The site on this target, a bacterial CO dehydrogenase flavoprotein C-terminal domain-containing protein, posed a problem of mixed chemistry. Aromatic and aliphatic side chains lay among lysines, arginine and glutamates, on a surface built from helix, strand and loop. A nanobody had to cover the nonpolar parts while accommodating the charges around them. All structures and binding effects described here were computed, and none was measured.

Target sequence: MNANSCYVKFPQPASRYPYVGCGVALSSSGGNCSDIRVGFSGVGEWAFRDAGIENALKGQALNASSIAAAAEKAAEGKAVLSDHFVSEEYRRAMSKVFAKRAITKVS

Starting nanobody: QVQLQESGGGLVQAGGSLRLSCAASGSIISDNVVGWYRQAPGKQRELVAAIFEGGITVYANSVKGRFTISRDNAANTVYLQMNSLKPEDTAVYYCNVLDLNDGTPLKGYWGQGTQVTVSS

The predicted pose of the binder on its target:
């Protein structure tokens, strides 16, 4: 069994919260995801766990295709912050990128 | 050290077009997050457009349908095609690259900016 975690962020200079932050903890066995936790900060008003991504990978084989498909679900159904420097659409796009990269790194 | 150089700014009448270019000194344009931002005097720097891996693009609402971001990985250059320009588009335009390969926190690079002035 393999268990790893990482965190990727786009920092916001005057804030404890990033513009986008993504934390992943993943346990795997035989190339399959045994358990996964995905959390976002700076994306919504509050930090949240991303059940859509978690459910898409738990019990599945870990490869580029499955990880990309799961990451596409980032922030689905969540209210997302927007400001003049980092918009809602930017946050949604970056959340997908960060989830894909963070899950890949710990797989 | 990566350097970004914007070009293509200038003076143009309302309704006109300009194409901005941002050339990088390294292979940092492909598979990273590249954006155009602008800052008018006395205002905060704001997002204009960004392009992500896989070709996904985002735009500020004020420029949707008028501006198009694109990149040429072989030329290591990102572009902003600006059509139907309005006086409100007058600003210094900055290129930004977020290097996704530099670990965390991400390291960003900025160009020096290019002036766009739209007269009525």
């Amino acid at each position: 069994m393999n268990a790893n975690s990482c965190y990727v962020k786009f920092p916001q200079p005057a804030s404890r919260y990033p513009y986008v932050g993504c934390g992943v903890a993943l346990s795997s066995s035989g190339g399959n995801c045994s358990d996964i936790r995905v959390g976002f900060s700076g994306v919504g008003e509050w930090a949240f766990r991303d059940a859509g991504i978690e459910n898409a990978l738990k019990g599945q084989a870990l490869n580029a295709s499955s990880i990309a498909a799961a990451a596409e679900k980032a922030a689905e159904g969540k209210a997302v912050l927007s400001d003049h420097f980092v918009s809602e659409e930017y946050r949604r796009a970056m959340s997908k990128v960060f989830a894909k990269r963070a899950i890949t790194k710990v797989s | 050290q990566v350097q970004l150089q914007e070009s293509g700014g200038g003076l143009v009448q309302a309704g006109g077009s300009l194409r901005l270019s941002c050339a990088a000194s390294g292979s940092i344009i492909s598979d990273n997050v590249v954006g155009w931002y602008r800052q008018a005097p006395g205002k905060q720097r704001e997002l204009v457009a960004a392009i992500f891996e896989g070709g996904i693009t985002v735009y500020a609402n004020s420029v949707k349908g008028r501006f198009t971001i694109s990149r040429d990985n072989a030329a290591n250059t990102v572009y902003l095609q600006m059509n139907s320009l309005k006086p409100e588009d007058t600003a210094v335009y900055y290129c930004n690259v977020l290097d996704l390969n530099d670990g965390t926190p991400l390291k960003g690079y900025w160009g020096q900016g290019t002036q766009v002035t739209v007269s009525s």

Numbering runs sequentially along each chain, without an antibody scheme. Each round altered the template, meaning the best design up to then, and was judged against it.

## Round 1: G103L

Binder G103, in CDR3, had no steady contact with the target. With G103L, the nanobody was predicted to bind more tightly, and it became the template. The leucine lay against target V8, R101 and K105, and binder L100 and L106 gained nonpolar contacts, although binder N101 and T104 lost their hydrogen bonds to the target. Leucine probably filled vacant space between strand and helix, where the carbon stems of arginine and lysine offer nonpolar surface.

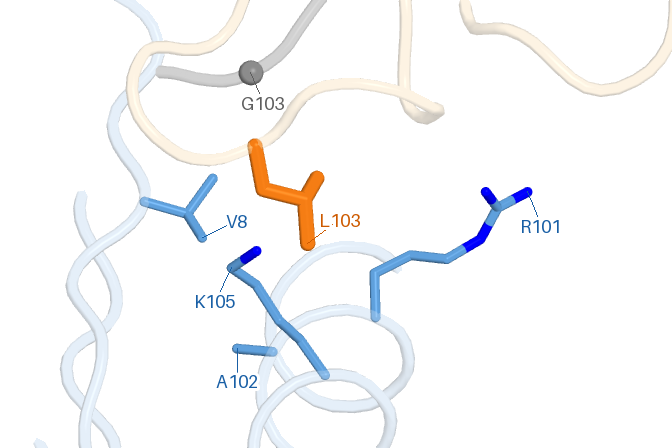
G103L is shown with the old residue in gray, the new side chain in orange, and target V8, R101, A102 and K105 in blue. Here and below, any dashes link polar atoms that lie close in one sampled model; the text goes by what most predictions agree on, which may be fewer bonds.

## Round 2: L100Y

Binder L100, also in CDR3, touched target V97 and R101 and made a backbone hydrogen bond to R101. The models indicated that L100Y would severely compromise binding, and it was dropped. Tyrosine reached target M94 and F98 as well, but the hydrogen bond disappeared and binder L106 lost target F98. The ring may have crowded the loop out of position.

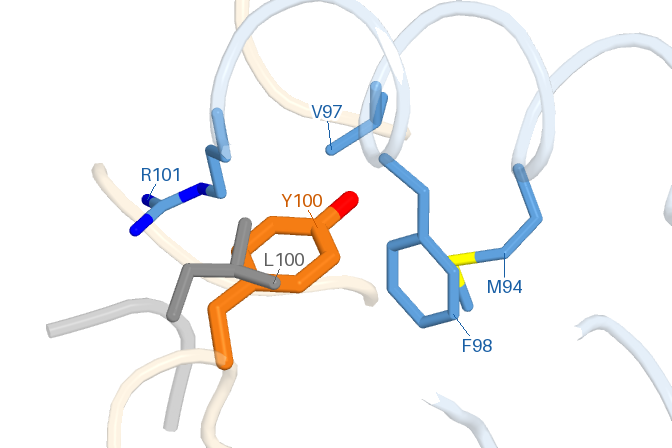
L100Y is shown with target M94, V97, F98 and R101.

## Round 3: L103W

Binder L103 rested on target V8, R101 and K105. The predicted effect of L103W was a reduction in binding, so leucine stayed. Tryptophan kept target V8 and K105 but lost R101, and binder L106 again left target F98. The indole was probably too bulky to sit as leucine had.

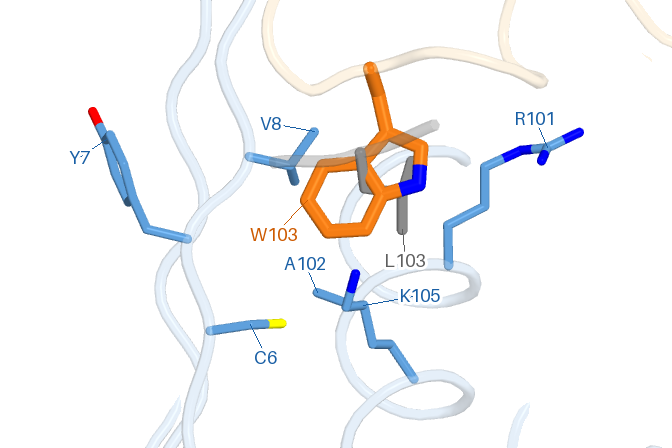
L103W is shown with target C6, Y7, V8, R101, A102 and K105.

## Round 4: L98D

Binder L98, in CDR3, leaned on target F10. Bearing L98D, the nanobody was predicted to bind far less strongly, and the change was discarded. The complex could not be modelled with confidence, so no new contacts could be assigned. A likely cost was stripping water from a carboxylate beside a nonpolar ring.

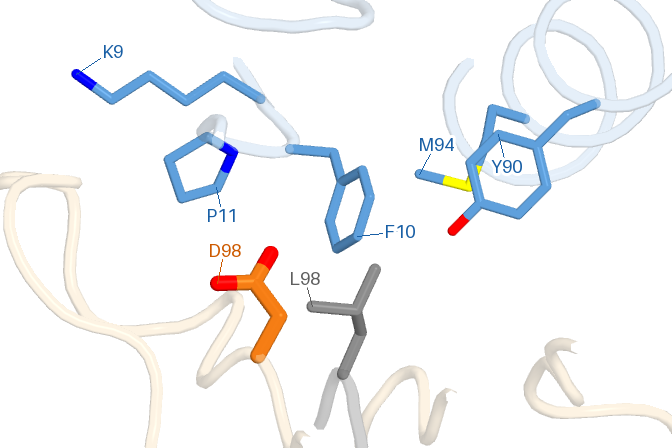
L98D is shown with target K9, F10, P11, Y90 and M94.

## Round 5: V33D

Binder V33, in CDR1, touched target M94. V33D gave a much looser predicted binder and was rejected. Here too, no reliable binding arrangement emerged. Aspartate is close to valine in size, which suggests that its charge was the difficulty on this nonpolar stretch of helix.

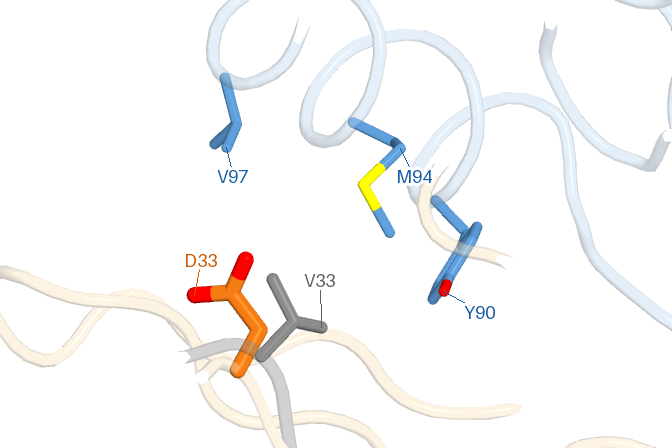
V33D, laid onto the earlier design's pose, is shown with target Y90, M94 and V97.

## Round 6: I56R and L106I

Binder I56, in CDR2, had no lasting target contact, while L106, in CDR3, touched target F10 and F98. Together, I56R and L106I were expected to improve binding, and both entered the template. The arginine formed a salt bridge with target E72 and touched A93, though it came near the like charge of K96. The isoleucine kept both aromatic contacts and made a backbone hydrogen bond with target K9, as leucine had in the starting design. Either the ion pair or a better seating against the strand could explain the gain, since neither change was tested alone.

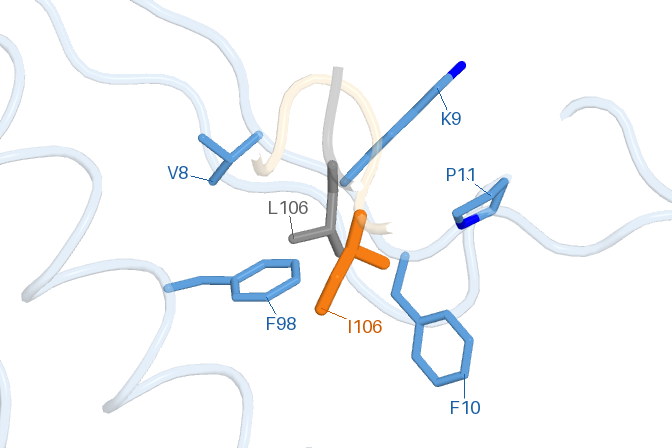
L106I is shown with target V8, K9, F10, P11 and F98.

## Round 7: I29V

Binder I29, in CDR1, made no consistent contact with the target. The computed effect of I29V was about neutral, and the template kept isoleucine. Valine made no steady contact either, so removing one carbon probably left the interface undisturbed.

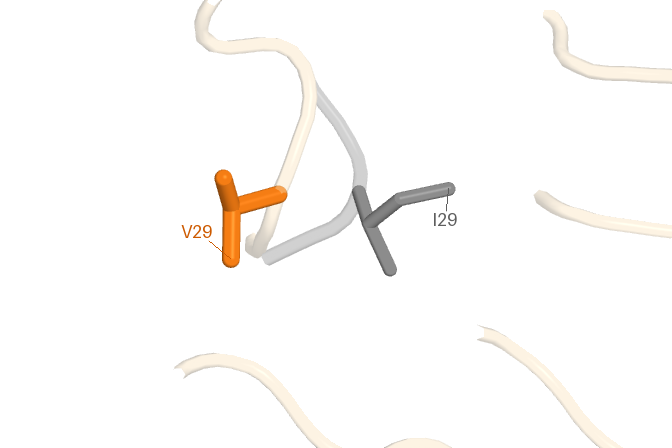
I29V is shown alone, with no target residue close enough to draw.

## Round 8: L98Y

This round returned to binder L98, which lay against target F10. Carrying L98Y, the nanobody was predicted to bind more strongly, and it became the template. Tyrosine touched the same residue, while binder Y37 lost a hydrogen bond to the backbone of target F85. The contacts alone did not explain the gain, but a broad ring may cover phenylalanine better than leucine does. That would fit the poor showing of aspartate here.

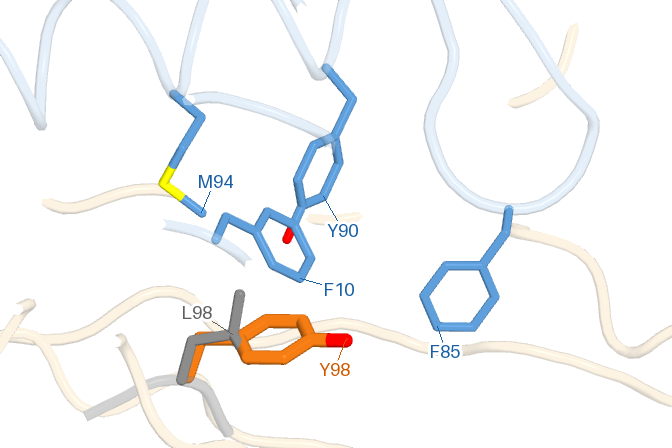
L98Y is shown with target F10, F85, Y90 and M94.

## Round 9: F52Y

Binder F52, in CDR2, sat on target Y90, A93 and M94. F52Y made a far weaker binder by prediction and was not kept. Tyrosine lost target Y90 and picked up V97. Despite some new contacts elsewhere, binder R56 left target A93, binder L100 left V97, and binder L103 lost a backbone hydrogen bond that it made with target K9 in the template. The hydroxyl may have been hard to accommodate on this nonpolar patch, displacing the ring and disturbing CDR3.

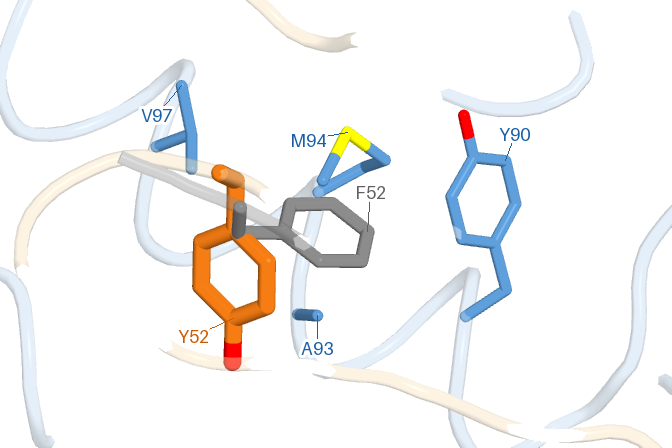
F52Y is shown with target Y90, A93, M94 and V97.

## Round 10: F52V and P105Y

Binder F52 covered the same helical patch, and P105, in CDR3, rested on target K9 and P11. Making F52V and P105Y together was predicted to damage binding badly, and neither was retained. Valine kept the phenylalanine's partners and added target V97, but the tyrosine found no steady contact. Binder L103 also lost target F98 and its backbone bond to K9. A loosened CDR3 was a plausible cause, though the two effects could not be separated.

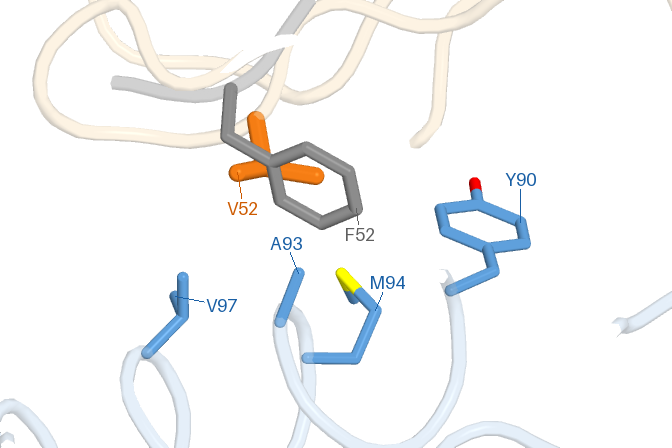
F52V is shown with target Y90, A93, M94 and V97.

## Round 11: P105D

Binder P105, beside target K9 and P11, was next changed on its own. The modelled effect of P105D was reduced binding, so proline remained. Aspartate formed no lasting contact, even with that lysine nearby. Binder L100 lost target V97, and binder L103 lost target F98 and its bond to K9. Proline's ring may have both supplied nonpolar contact and held the loop in shape.

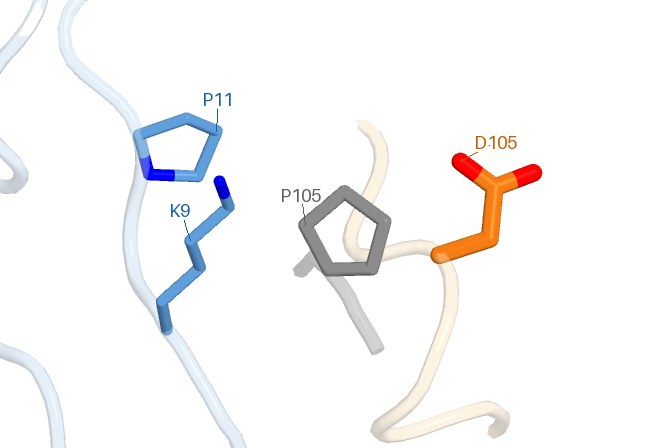
P105D is shown with target K9 and P11.

## Round 12: P105Q

The same binder proline, touching target K9 and P11, became glutamine. With P105Q, predicted binding was weaker, and the template stood. Glutamine did not engage the target, binder L100 again lost target V97, and binder I106 lost its backbone bond to target K9. As glutamine is neutral, charge alone was unlikely to explain the aspartate result.

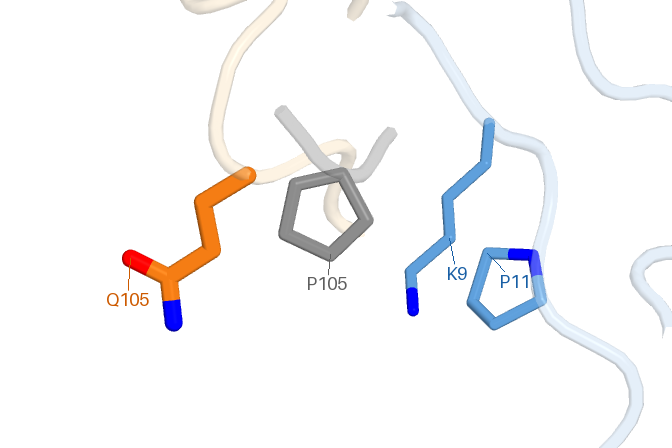
P105Q is shown with target K9 and P11.

## Round 13: P105N

Asparagine then replaced binder P105 at its contact with target K9 and P11. P105N produced a much looser predicted binder and was set aside. The new side chain had no steady partner, and binder L100 and L103 lost target V97 and F98, respectively. Every replacement here had cost contacts elsewhere in CDR3, supporting a structural role for proline. The contacts did not show why asparagine fared worse than aspartate or glutamine.

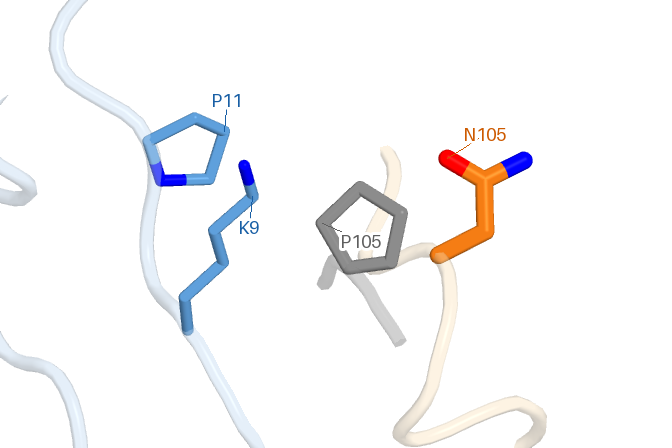
P105N is shown with target K9 and P11.

## Round 14: L103W

In this template, binder L103 touched target V8, F98 and R101, and its backbone bonded to K9. L103W was again expected to impair binding, and leucine was kept. Tryptophan lay against target V8, R101, A102 and K105, giving up F98 and the backbone bond, while binder E53 lost its salt bridge to target K100. The repeated result suggested a limit on bulk here.

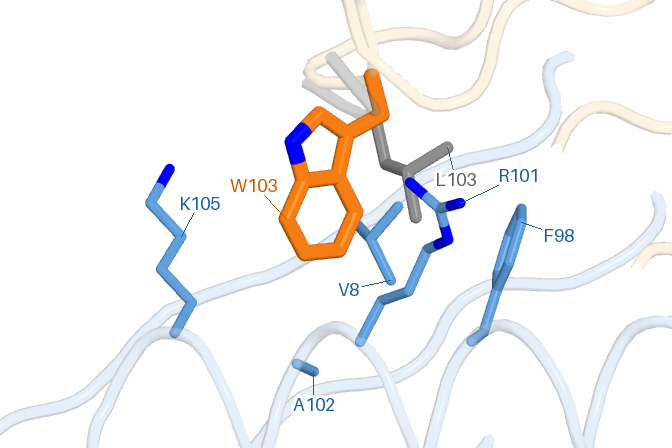
L103W is shown with target V8, F98, R101, A102 and K105.

## Round 15: L100V and I106P

Binder L100 touched target V97 and R101, while binder I106 touched target F10 and F98 and bonded to the K9 backbone. The predicted effect of L100V with I106P was a large reduction, and both were dropped. Valine preserved the leucine's contacts and added target F98, but proline only grazed target K9, F10 and P11. Neither binder residue 103 nor 106 still bonded to target K9. Proline lacks a backbone NH and restricts the chain, making it the likelier cause, although neither change was isolated.

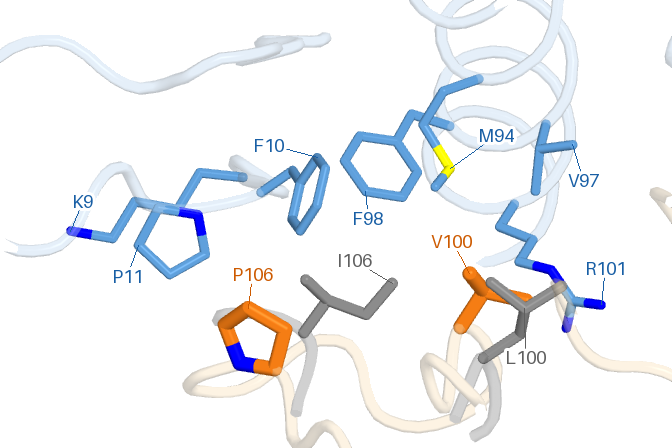
I106P and L100V are shown with target K9, F10, P11, M94, V97, F98 and R101.

## Round 16: E53D

Binder E53, in CDR2, touched target V97 and formed salt bridges with K100 and R101. Bearing E53D, the nanobody was predicted to bind about as strongly, and glutamate stayed. The shorter aspartate retained only the bridge to target R101. The other contacts perhaps contributed little, as is common for solvent-exposed ion pairs.

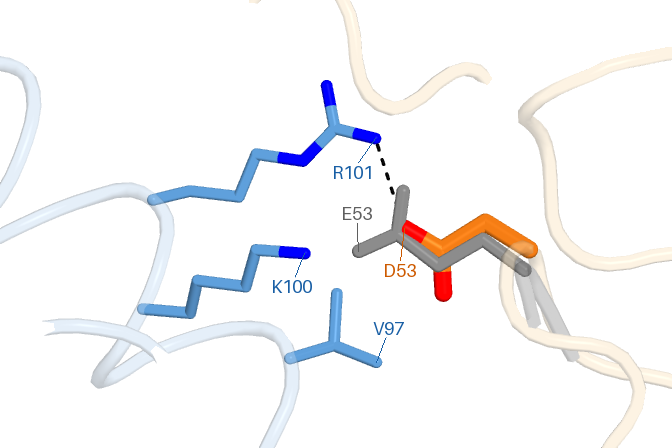
E53D is shown with target V97, K100 and R101.

## Round 17: V33D and Y98R

Binder V33 touched target Y90 and M94, and binder Y98 lay against target F10. Combining V33D and Y98R gave a far looser predicted binder, leaving the template unchanged. The nanobody shifted on the target. Aspartate paired with target R101, while arginine touched target F10 and hydrogen-bonded to Y90. Binder E46 lost target H84, and binder E53 lost target V97 and K100. The new polar bonds probably could not repay placing charges on nonpolar surface. V33D had already been harmful alone, so the contribution of Y98R remained unknown.

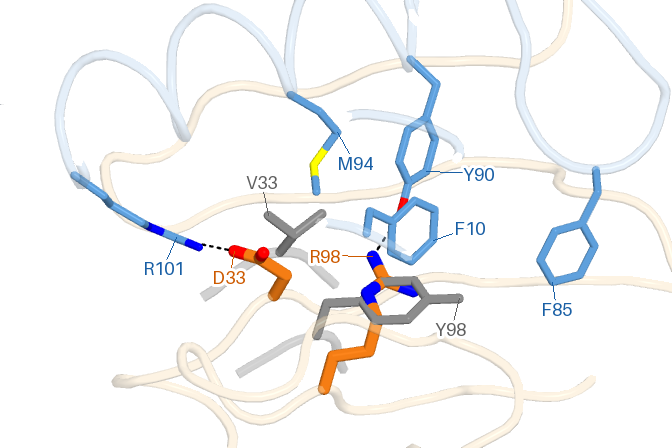
Y98R and V33D are shown with target F10, F85, Y90, M94 and R101.

## The resulting design

The best design came from round 8 and carried G103L, I56R, L106I and L98Y. It was predicted to bind far better than the starting nanobody, with a confidently modelled interface.

Final sequence: QVQLQESGGGLVQAGGSLRLSCAASGSIISDNVVGWYRQAPGKQRELVAAIFEGGRTVYANSVKGRFTISRDNAANTVYLQMNSLKPEDTAVYYCNVYDLNDLTPIKGYWGQGTQVTVSS

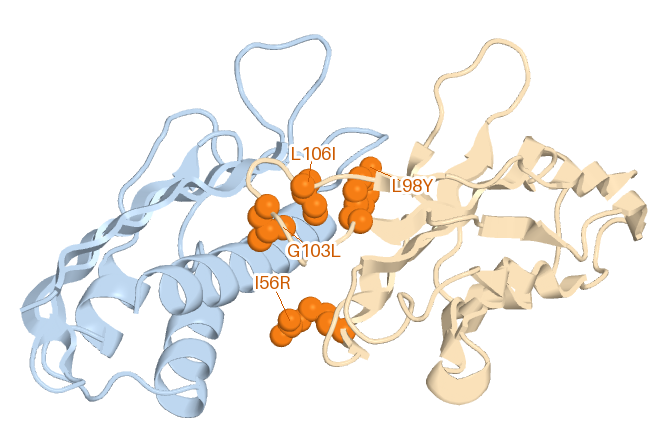
The whole final complex is shown with the target in pale blue, the binder in pale orange, and side chains that differ from the start as orange spheres.

## What the predictions favored

The predictions favored nonpolar cover for the target's Y90, A93, M94 and V97, supplied by binder V33, F52 and L100. Along the target strand, they favored tyrosine at binder 98 against F10, leucine at 103 beside V8, and proline at 105 against K9 and P11. An aliphatic residue at 106 covered target F10 and F98, with the backbones of binder 103 and 106 bonding to target K9.

Charges were best placed at the margins. Either acid served at binder 53 near target R101, and arginine at 56 reached target E72, although its separate benefit was unproven. Binder framework residues Y37, E46, L47 and W110 met the target's H84 and F85 loop but were never varied.

The models argued against aspartate at binder 33 or 98, tyrosine at 52 or 100, tryptophan at 103, and the tested replacements for P105. Proline at 106 was also suspect. Extra contacts from a larger side chain were a poor guide when they came with the loss of CDR3's existing hold on the target.